# Fitting a minibinder to a replication factor A related protein

How do you cover exposed aromatic rings when charged side chains crowd around them? This site on a replication factor A related protein from Methanobacteriaceae presents phenylalanines and a tryptophan among arginines and glutamates. Burying the rings can pay, but burying a charge without a partner carries a cost.

Target: MKPEHRMDTISKLEEGAETPVTGRVMKISSPRTFTTRKGREGKLANVIIADDTGELRAVFWTENIKLLKKFREGDVIRIKDVNIRGGFGGRKEAHLMPRSTVEVLDPLEHHHHHH

Starting minibinder, 87 residues: EVTIYVDADKPYDNLTEEEYLEIIRKNPIGTFISNDGYSYKFKIEGEHIDFERYYNNGEEDEDEDEEPSPLERQLIYMLQYLMDKLQ

Backbone model:
């Protein structure tokens, strides 16, 4: 009998959860800007991560854009404190919060060549 | 210009992705009317989005210090997602 595993695989994520998510970075989109009340500007960027069970779009907001410098495509990352929300076609999406953090778990061996 | 009625809890559920894509392609300016008591006007100019909130009763929302609400964030995200799909 296997002990119950506590990893949050992408396929098991449920809407409304506040949870860590883990996956390999497949694509990092360039941040886009938007303007809200009284000319206040914000930024939004999308990162696609994947595990063996599926893909997940992680949405990085203004407060999270600085975290994009910590990883590159191909890294395995864990994002803490995301809010899982629903999307088109029943897809789930992970929206980062101001307190969210990113940890790189399995960097590519050659990351130091990119500096 | 377009008006789209949304449920604040699930603004992606009132229309299909394809219906949203067609609407946004034809209407870079529009308004979401939400059952949370607010209306949200958007204007898409190239890759930029202007986004403003109003009360549904037509009064201006004058709270200048508030961060975007969860619904505002979700609507901005939905617009950006749709814009990416249209490119």
């Amino acid at each position: 009998m296997k002990p119950e595993h506590r990893m949050d695989t992408i396929s098991k994520l449920e809407e409304g959860a506040e949870t860590p998510v883990t996956g390999r970075v497949m694509k990092i989109s360039s941040p886009r800007t938007f303007t809200t009340r009284k000319g206040r500007e914000g930024k939004l960027a999308n990162v696609i991560i994947a595990d063996d069970t599926g893909e997940l779009r992680a949405v990085f907001w203004t407060e999270n854009i600085k975290l994009l410098k910590k990883f590159r495509e191909g890294d395995v990352i864990r994002i803490k404190d995301v809010n899982i929300r629903g999307g088109f076609g029943g897809r789930k999406e992970a929206h980062l919060m101001p307190r969210s953090t990113v940890e790189v778990l399995d960097p590519l061996e050659h990351h130091h060549h990119h500096h | 210009e377009v008006t789209i009625y949304v449920d604040a809890d699930k603004p992606y559920d009132n229309l299909t992705e394809e219906e949203y894509l067609e609407i946004i392609r034809k209407n870079p300016i529009g308004t979401f009317i939400s059952n949370d008591g607010y209306s949200y006007k958007f204007k898409i100019e190239g890759e930029h989005i202007d986004f403003e909130r109003y009360y549904n009763n037509g009064e201006e929302d004058e709270d200048e210090d508030e961060e975007p609400s969860p619904l505002e964030r979700q609507l901005i995200y939905m617009l950006q997602y749709l814009m990416d799909k249209l490119q």

All structures and binding outcomes here are computed, and none is measured. Each variant makes one or two swaps in the binder and is compared with the reference, the best design so far.

## Helix 1 and nearby loops

What does E17->A do in helix 1?

Prediction: the variant binds more weakly. The glutamate lies against target F88 and forms a salt bridge with target R91. Alanine has neither the reach nor the charge, a plausible cause, though the variant has no reliable pose to inspect.

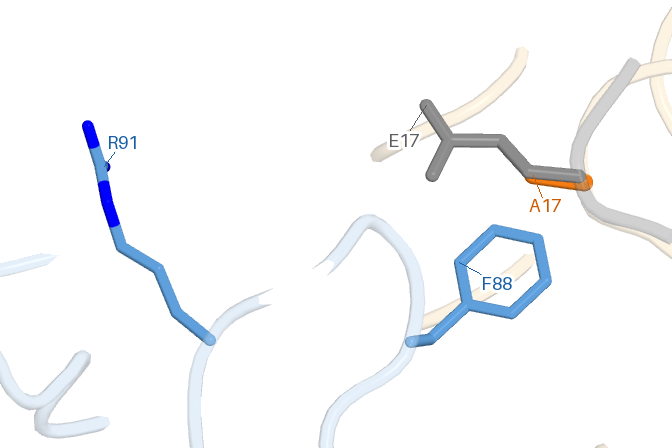
E17->A beside target F88 and R91, with the old side chain gray, the new one orange and target residues blue. The close-ups each come from a single predicted structure, whose polar contacts are dashed; the description keeps to bonds found in a majority of the models.

How about E47->Y, in a loop?

Prediction: about the same rank. The glutamate only grazes target R32 and T33, whereas tyrosine rests against R32. Binder Y77 meanwhile loses contact with target R57 and E93, which may offset this.

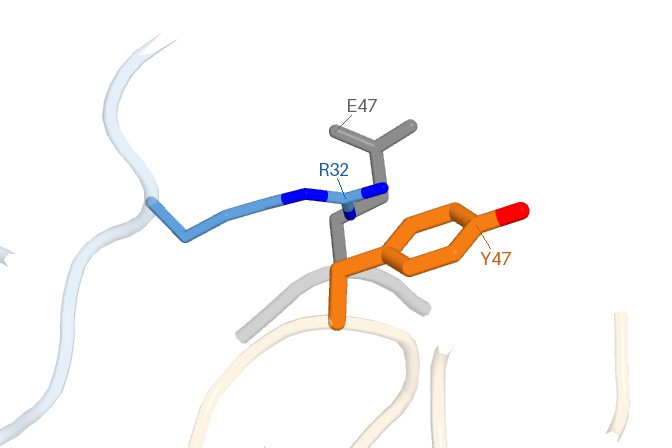
E47->Y near target R32.

What follows from trimming a loop ring with Y12->A?

Prediction: little changes. Tyrosine hydrogen-bonds to target E15 and covers G86, G87 and F88, while alanine keeps only F88. This ring appears dispensable.

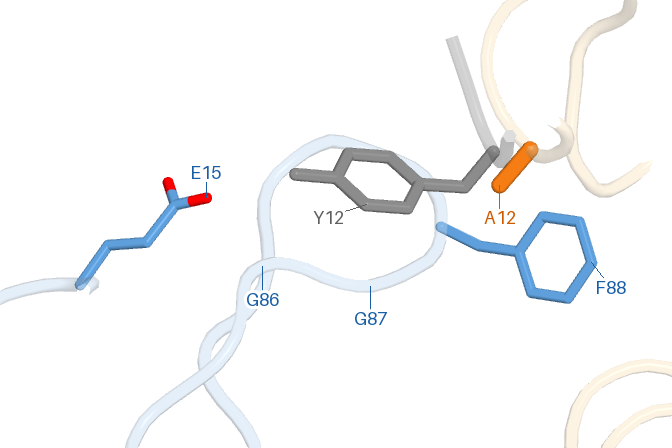
Y12->A with target E15, G86, G87 and F88.

## The two helices and the acidic loop

How does Y20->M + R73->Y fare?

Prediction: the modelled interface deteriorates. In the reference, Y20 of helix 1 meets target F88, and R73 of helix 2 leans on target W61 while pairing with E63. Tyrosine cannot make that salt bridge, but with two swaps and no trustworthy pose, the cause stays open.

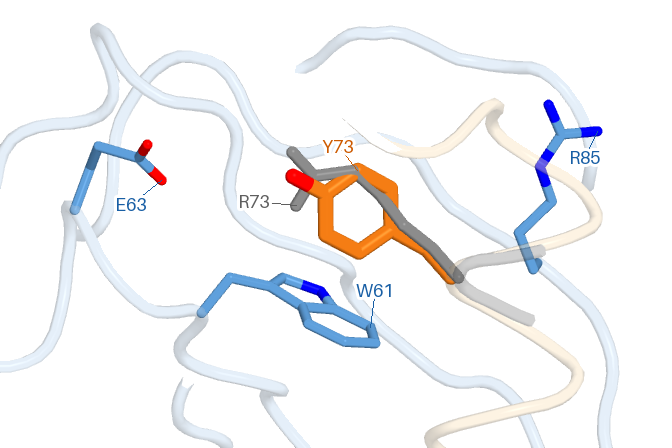
R73->Y with target W61, E63 and R85.

Does M83->Q in helix 2 matter?

Prediction: no appreciable change. Methionine has no lasting target contact and glutamine merely brushes target R32, so the position seems peripheral.

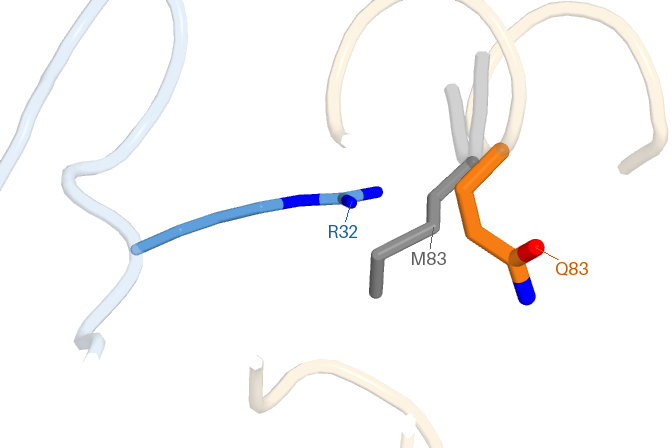
M83->Q near target R32.

What if two loop acids are shortened, E64->D + E66->D?

Prediction: the rank holds. The glutamates hardly engage the target, while D64 forms a salt bridge with target K38 and D66 with R40. Such exposed pairs compete with water, which may be why they add so little.

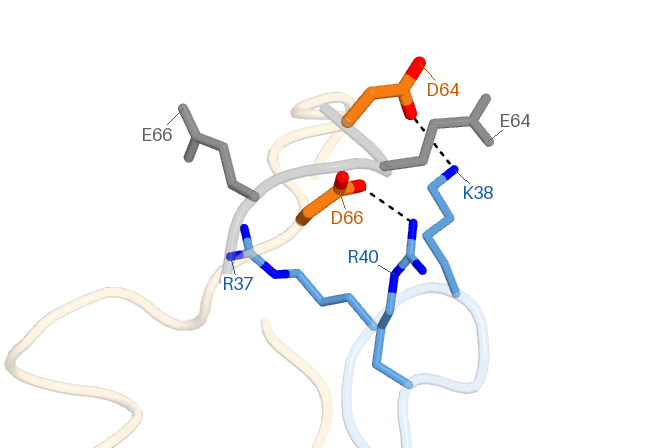
E64->D + E66->D with target R37, K38 and R40.

And E66->D + Q80->F?

Prediction: a large gain, and this becomes the reference. In helix 2, Q80 contacts target R32 and L44; phenylalanine keeps both and adds F34. The previously idle position 66 now hydrogen-bonds to target T36 and the K38 backbone. A ring filling a largely nonpolar patch is an attractive explanation, since E66->D also appears in the preceding neutral pair, but neither swap is tested alone.

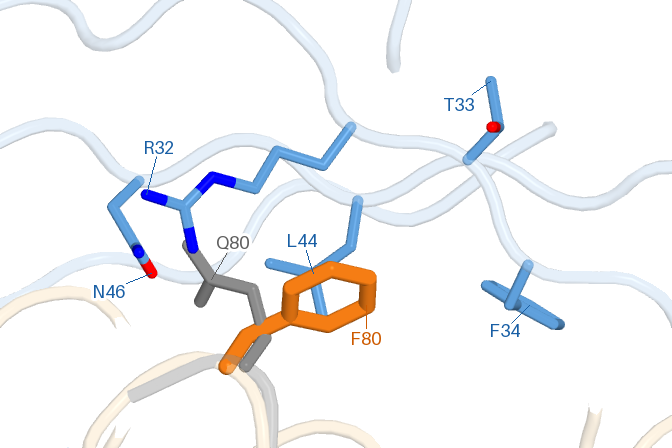
Q80->F among target R32, T33, F34, L44 and N46.

## Strand 4 and helix 2

What comes of E47->H + F51->V?

Prediction: essentially a tie. Histidine skims target R32 and T33 just as glutamate does. In strand 4, valine keeps the backbone hydrogen bond to target T35 and adds one to R37. Backbone pairing needs no ring, which may explain the tolerance.

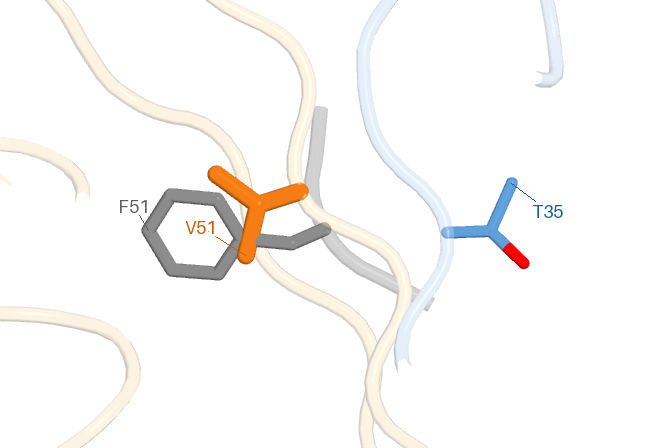
F51->V beside target T35.

Where does Y20->K + E72->F land?

Prediction: it ranks worse. E72 in helix 2 has no steady partner in this reference, and phenylalanine reaches target F34 and T36. But lysine gives up Y20's contact with target F88, and binder E17 loses both F88 and R91. Both variants replacing Y20 decline, suggesting that its ring matters, although each carries a second swap.

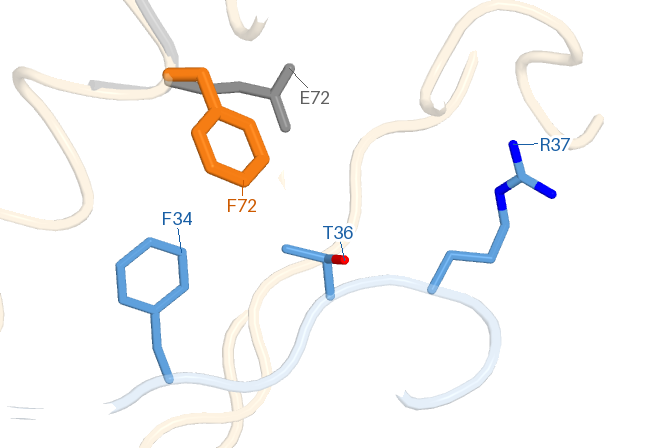
E72->F with target F34, T36 and R37.

What about D50->N + P70->D?

Prediction: the variant binds more tightly and takes over as the reference. Position 50 in strand 4 grazes target T35 either way. In helix 2, proline's backbone hydrogen bond to target R85 gives way to an aspartate salt bridge. That charge match may help, but the pair shares the credit.

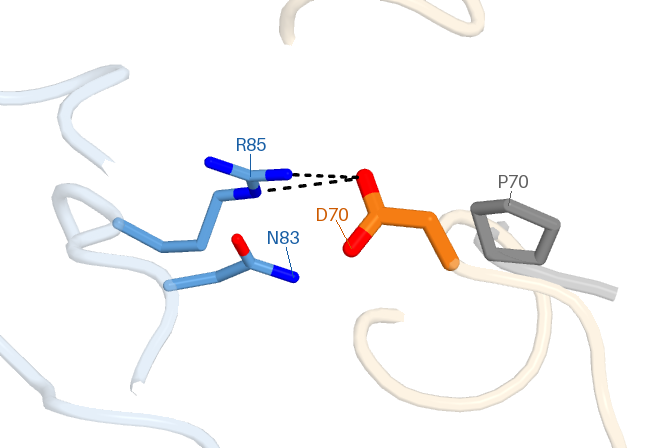
P70->D near target N83 and R85.

How does helix 2 respond to Y77->P + L82->Q?

Prediction: a loss. Y77 spans target L44, R57, V59, W61, E93 and H95. Proline retains L44, V59 and W61 and makes a backbone hydrogen bond to N46. Glutamine largely lets go of target F88, which leucine covers, and binder Y81 loses F88 too. Proline may strain the helix, or uncovering F88 may be the cost.

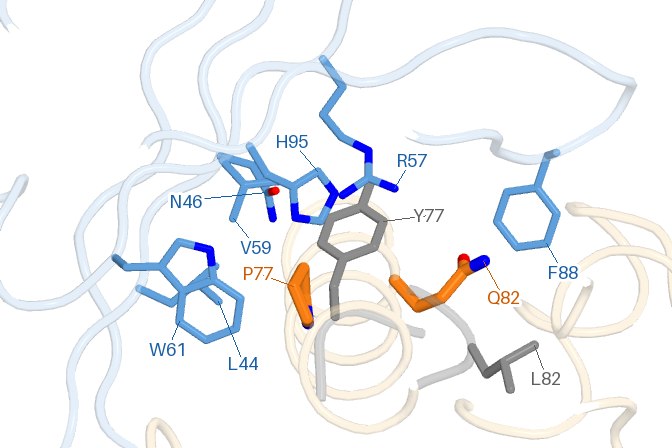
Y77->P + L82->Q with target L44, N46, R57, V59, W61, F88 and H95.

What happens when a side chain disappears, as in E72->G?

Prediction: the modelled interface improves, giving a new reference. The glutamate, now paired with target R37, becomes a glycine with no steady contact, and binder P68 settles against target F34. Perhaps the freed space lets the neighbouring loop fit better, though the contacts do not establish this.

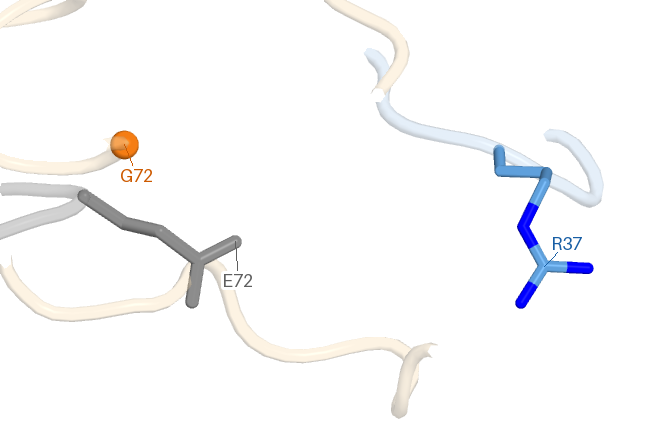
E72->G near target R37.

## The acidic loop and helix 2

Does the loop swap E62->H register?

Prediction: it ranks much as before. Glutamate has no stable partner and histidine only brushes target R37, so little is exchanged.

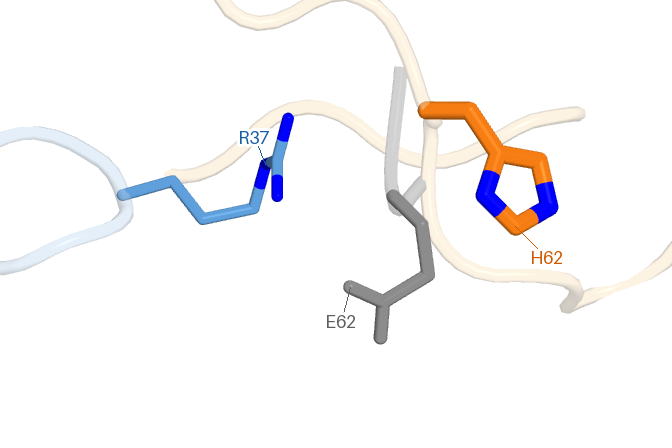
E62->H near target R37.

What is the effect of D61->Q + I76->E?

Prediction: the variant binds far more weakly. Binder D61 in the loop has no steady contact, whereas I76 in helix 2 nestles against target F34 and W61. Placing a charge against those rings is the likelier culprit, but the swaps are not separated and no dependable pose emerges.

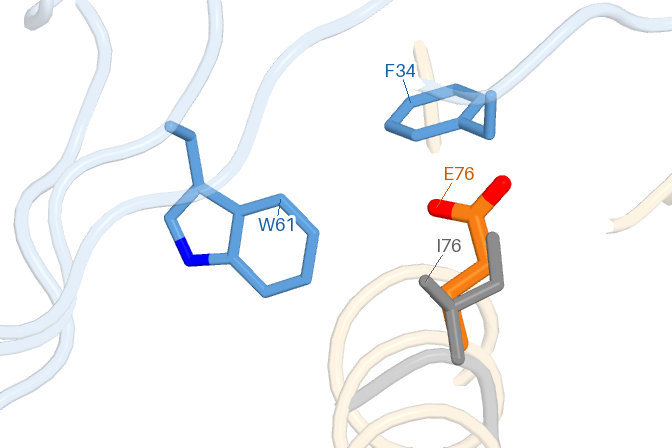
I76->E with target F34 and W61.

Now, P68->D + Y77->A?

Prediction: roughly no change. Aspartate drops proline's contact with target F34, which binder E67 picks up. Of the tyrosine's broad footprint, alanine keeps target W61 and makes a backbone hydrogen bond to R57. A long contact list evidently need not make a side chain essential. The earlier loss with Y77->P + L82->Q therefore probably reflects proline itself or L82->Q.

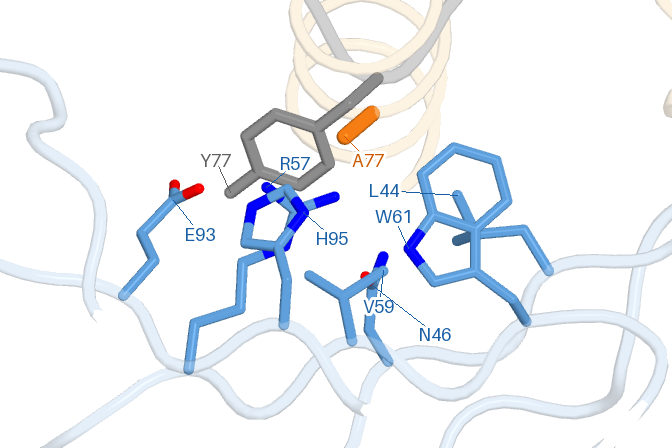
Y77->A with target L44, N46, R57, V59, W61, E93 and H95.

## Side chains around target T33 and F34

How does strand 4 take I49->T + E52->M?

Prediction: it ranks worse. Threonine preserves the backbone bonds to target T33 and T35, and methionine adds T36 to glutamate's contact with R37. Binder H48 loses a hydrogen bond to the target T33 backbone, but other contacts appear, so the decline has no clear explanation.

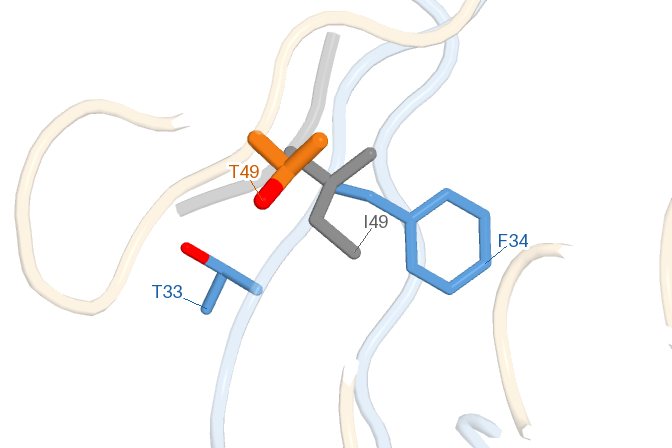
I49->T beside target T33 and F34.

What does K10->V + F80->L bring?

Prediction: a large loss. Loop position 10 has no steady target contact with either side chain. Leucine at 80 keeps target R32 and L44 but misses F34, as glutamine does. Binder P68 also loses F34, and H48 its bond to the target T33 backbone. This supports a role for the ring at 80, although K10->V could contribute indirectly.

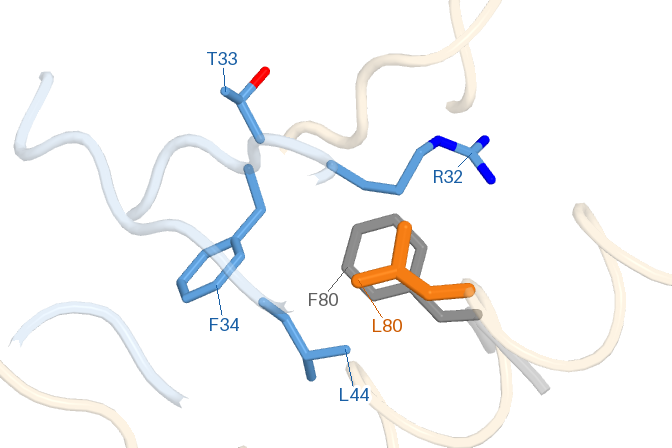
F80->L among target R32, T33, F34 and L44.

## What this target wants

The best design carries D50->N + E66->D + P70->D + E72->G + Q80->F. It ranks far better than the start, and its modelled interface is confident.

Final sequence: EVTIYVDADKPYDNLTEEEYLEIIRKNPIGTFISNDGYSYKFKIEGEHINFERYYNNGEEDEDEDDEPSDLGRQLIYMLFYLMDKLQ

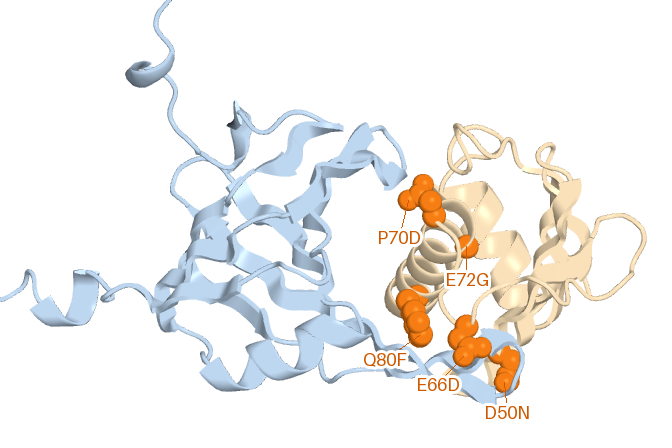
The final complex, with the target pale blue, the binder pale orange and side chains that differ from the start as orange spheres.

The predictions favor nonpolar cover for the target's rings: phenylalanine at binder position 80 against target R32, F34 and L44, and isoleucine at 76 against F34 and W61. Around target F88, they favor keeping binder E17, Y20 and L82. Much of this evidence comes from paired swaps.

Binder strand 4 holds target T33 and T35 through the backbones of I49 and F51 and the side chain of H48. Charge is used selectively: binder D70 pairs with target R85, while glycine at 72 ranks above a salt-bridging glutamate, and extra loop salt bridges bring no clear predicted gain.

The large rings at binder positions 12, 51 and 77 appear replaceable. The predictions argue against alanine at 17 and, less directly, against a charge at 76, proline at 77 or a side chain at 80 that falls short of target F34.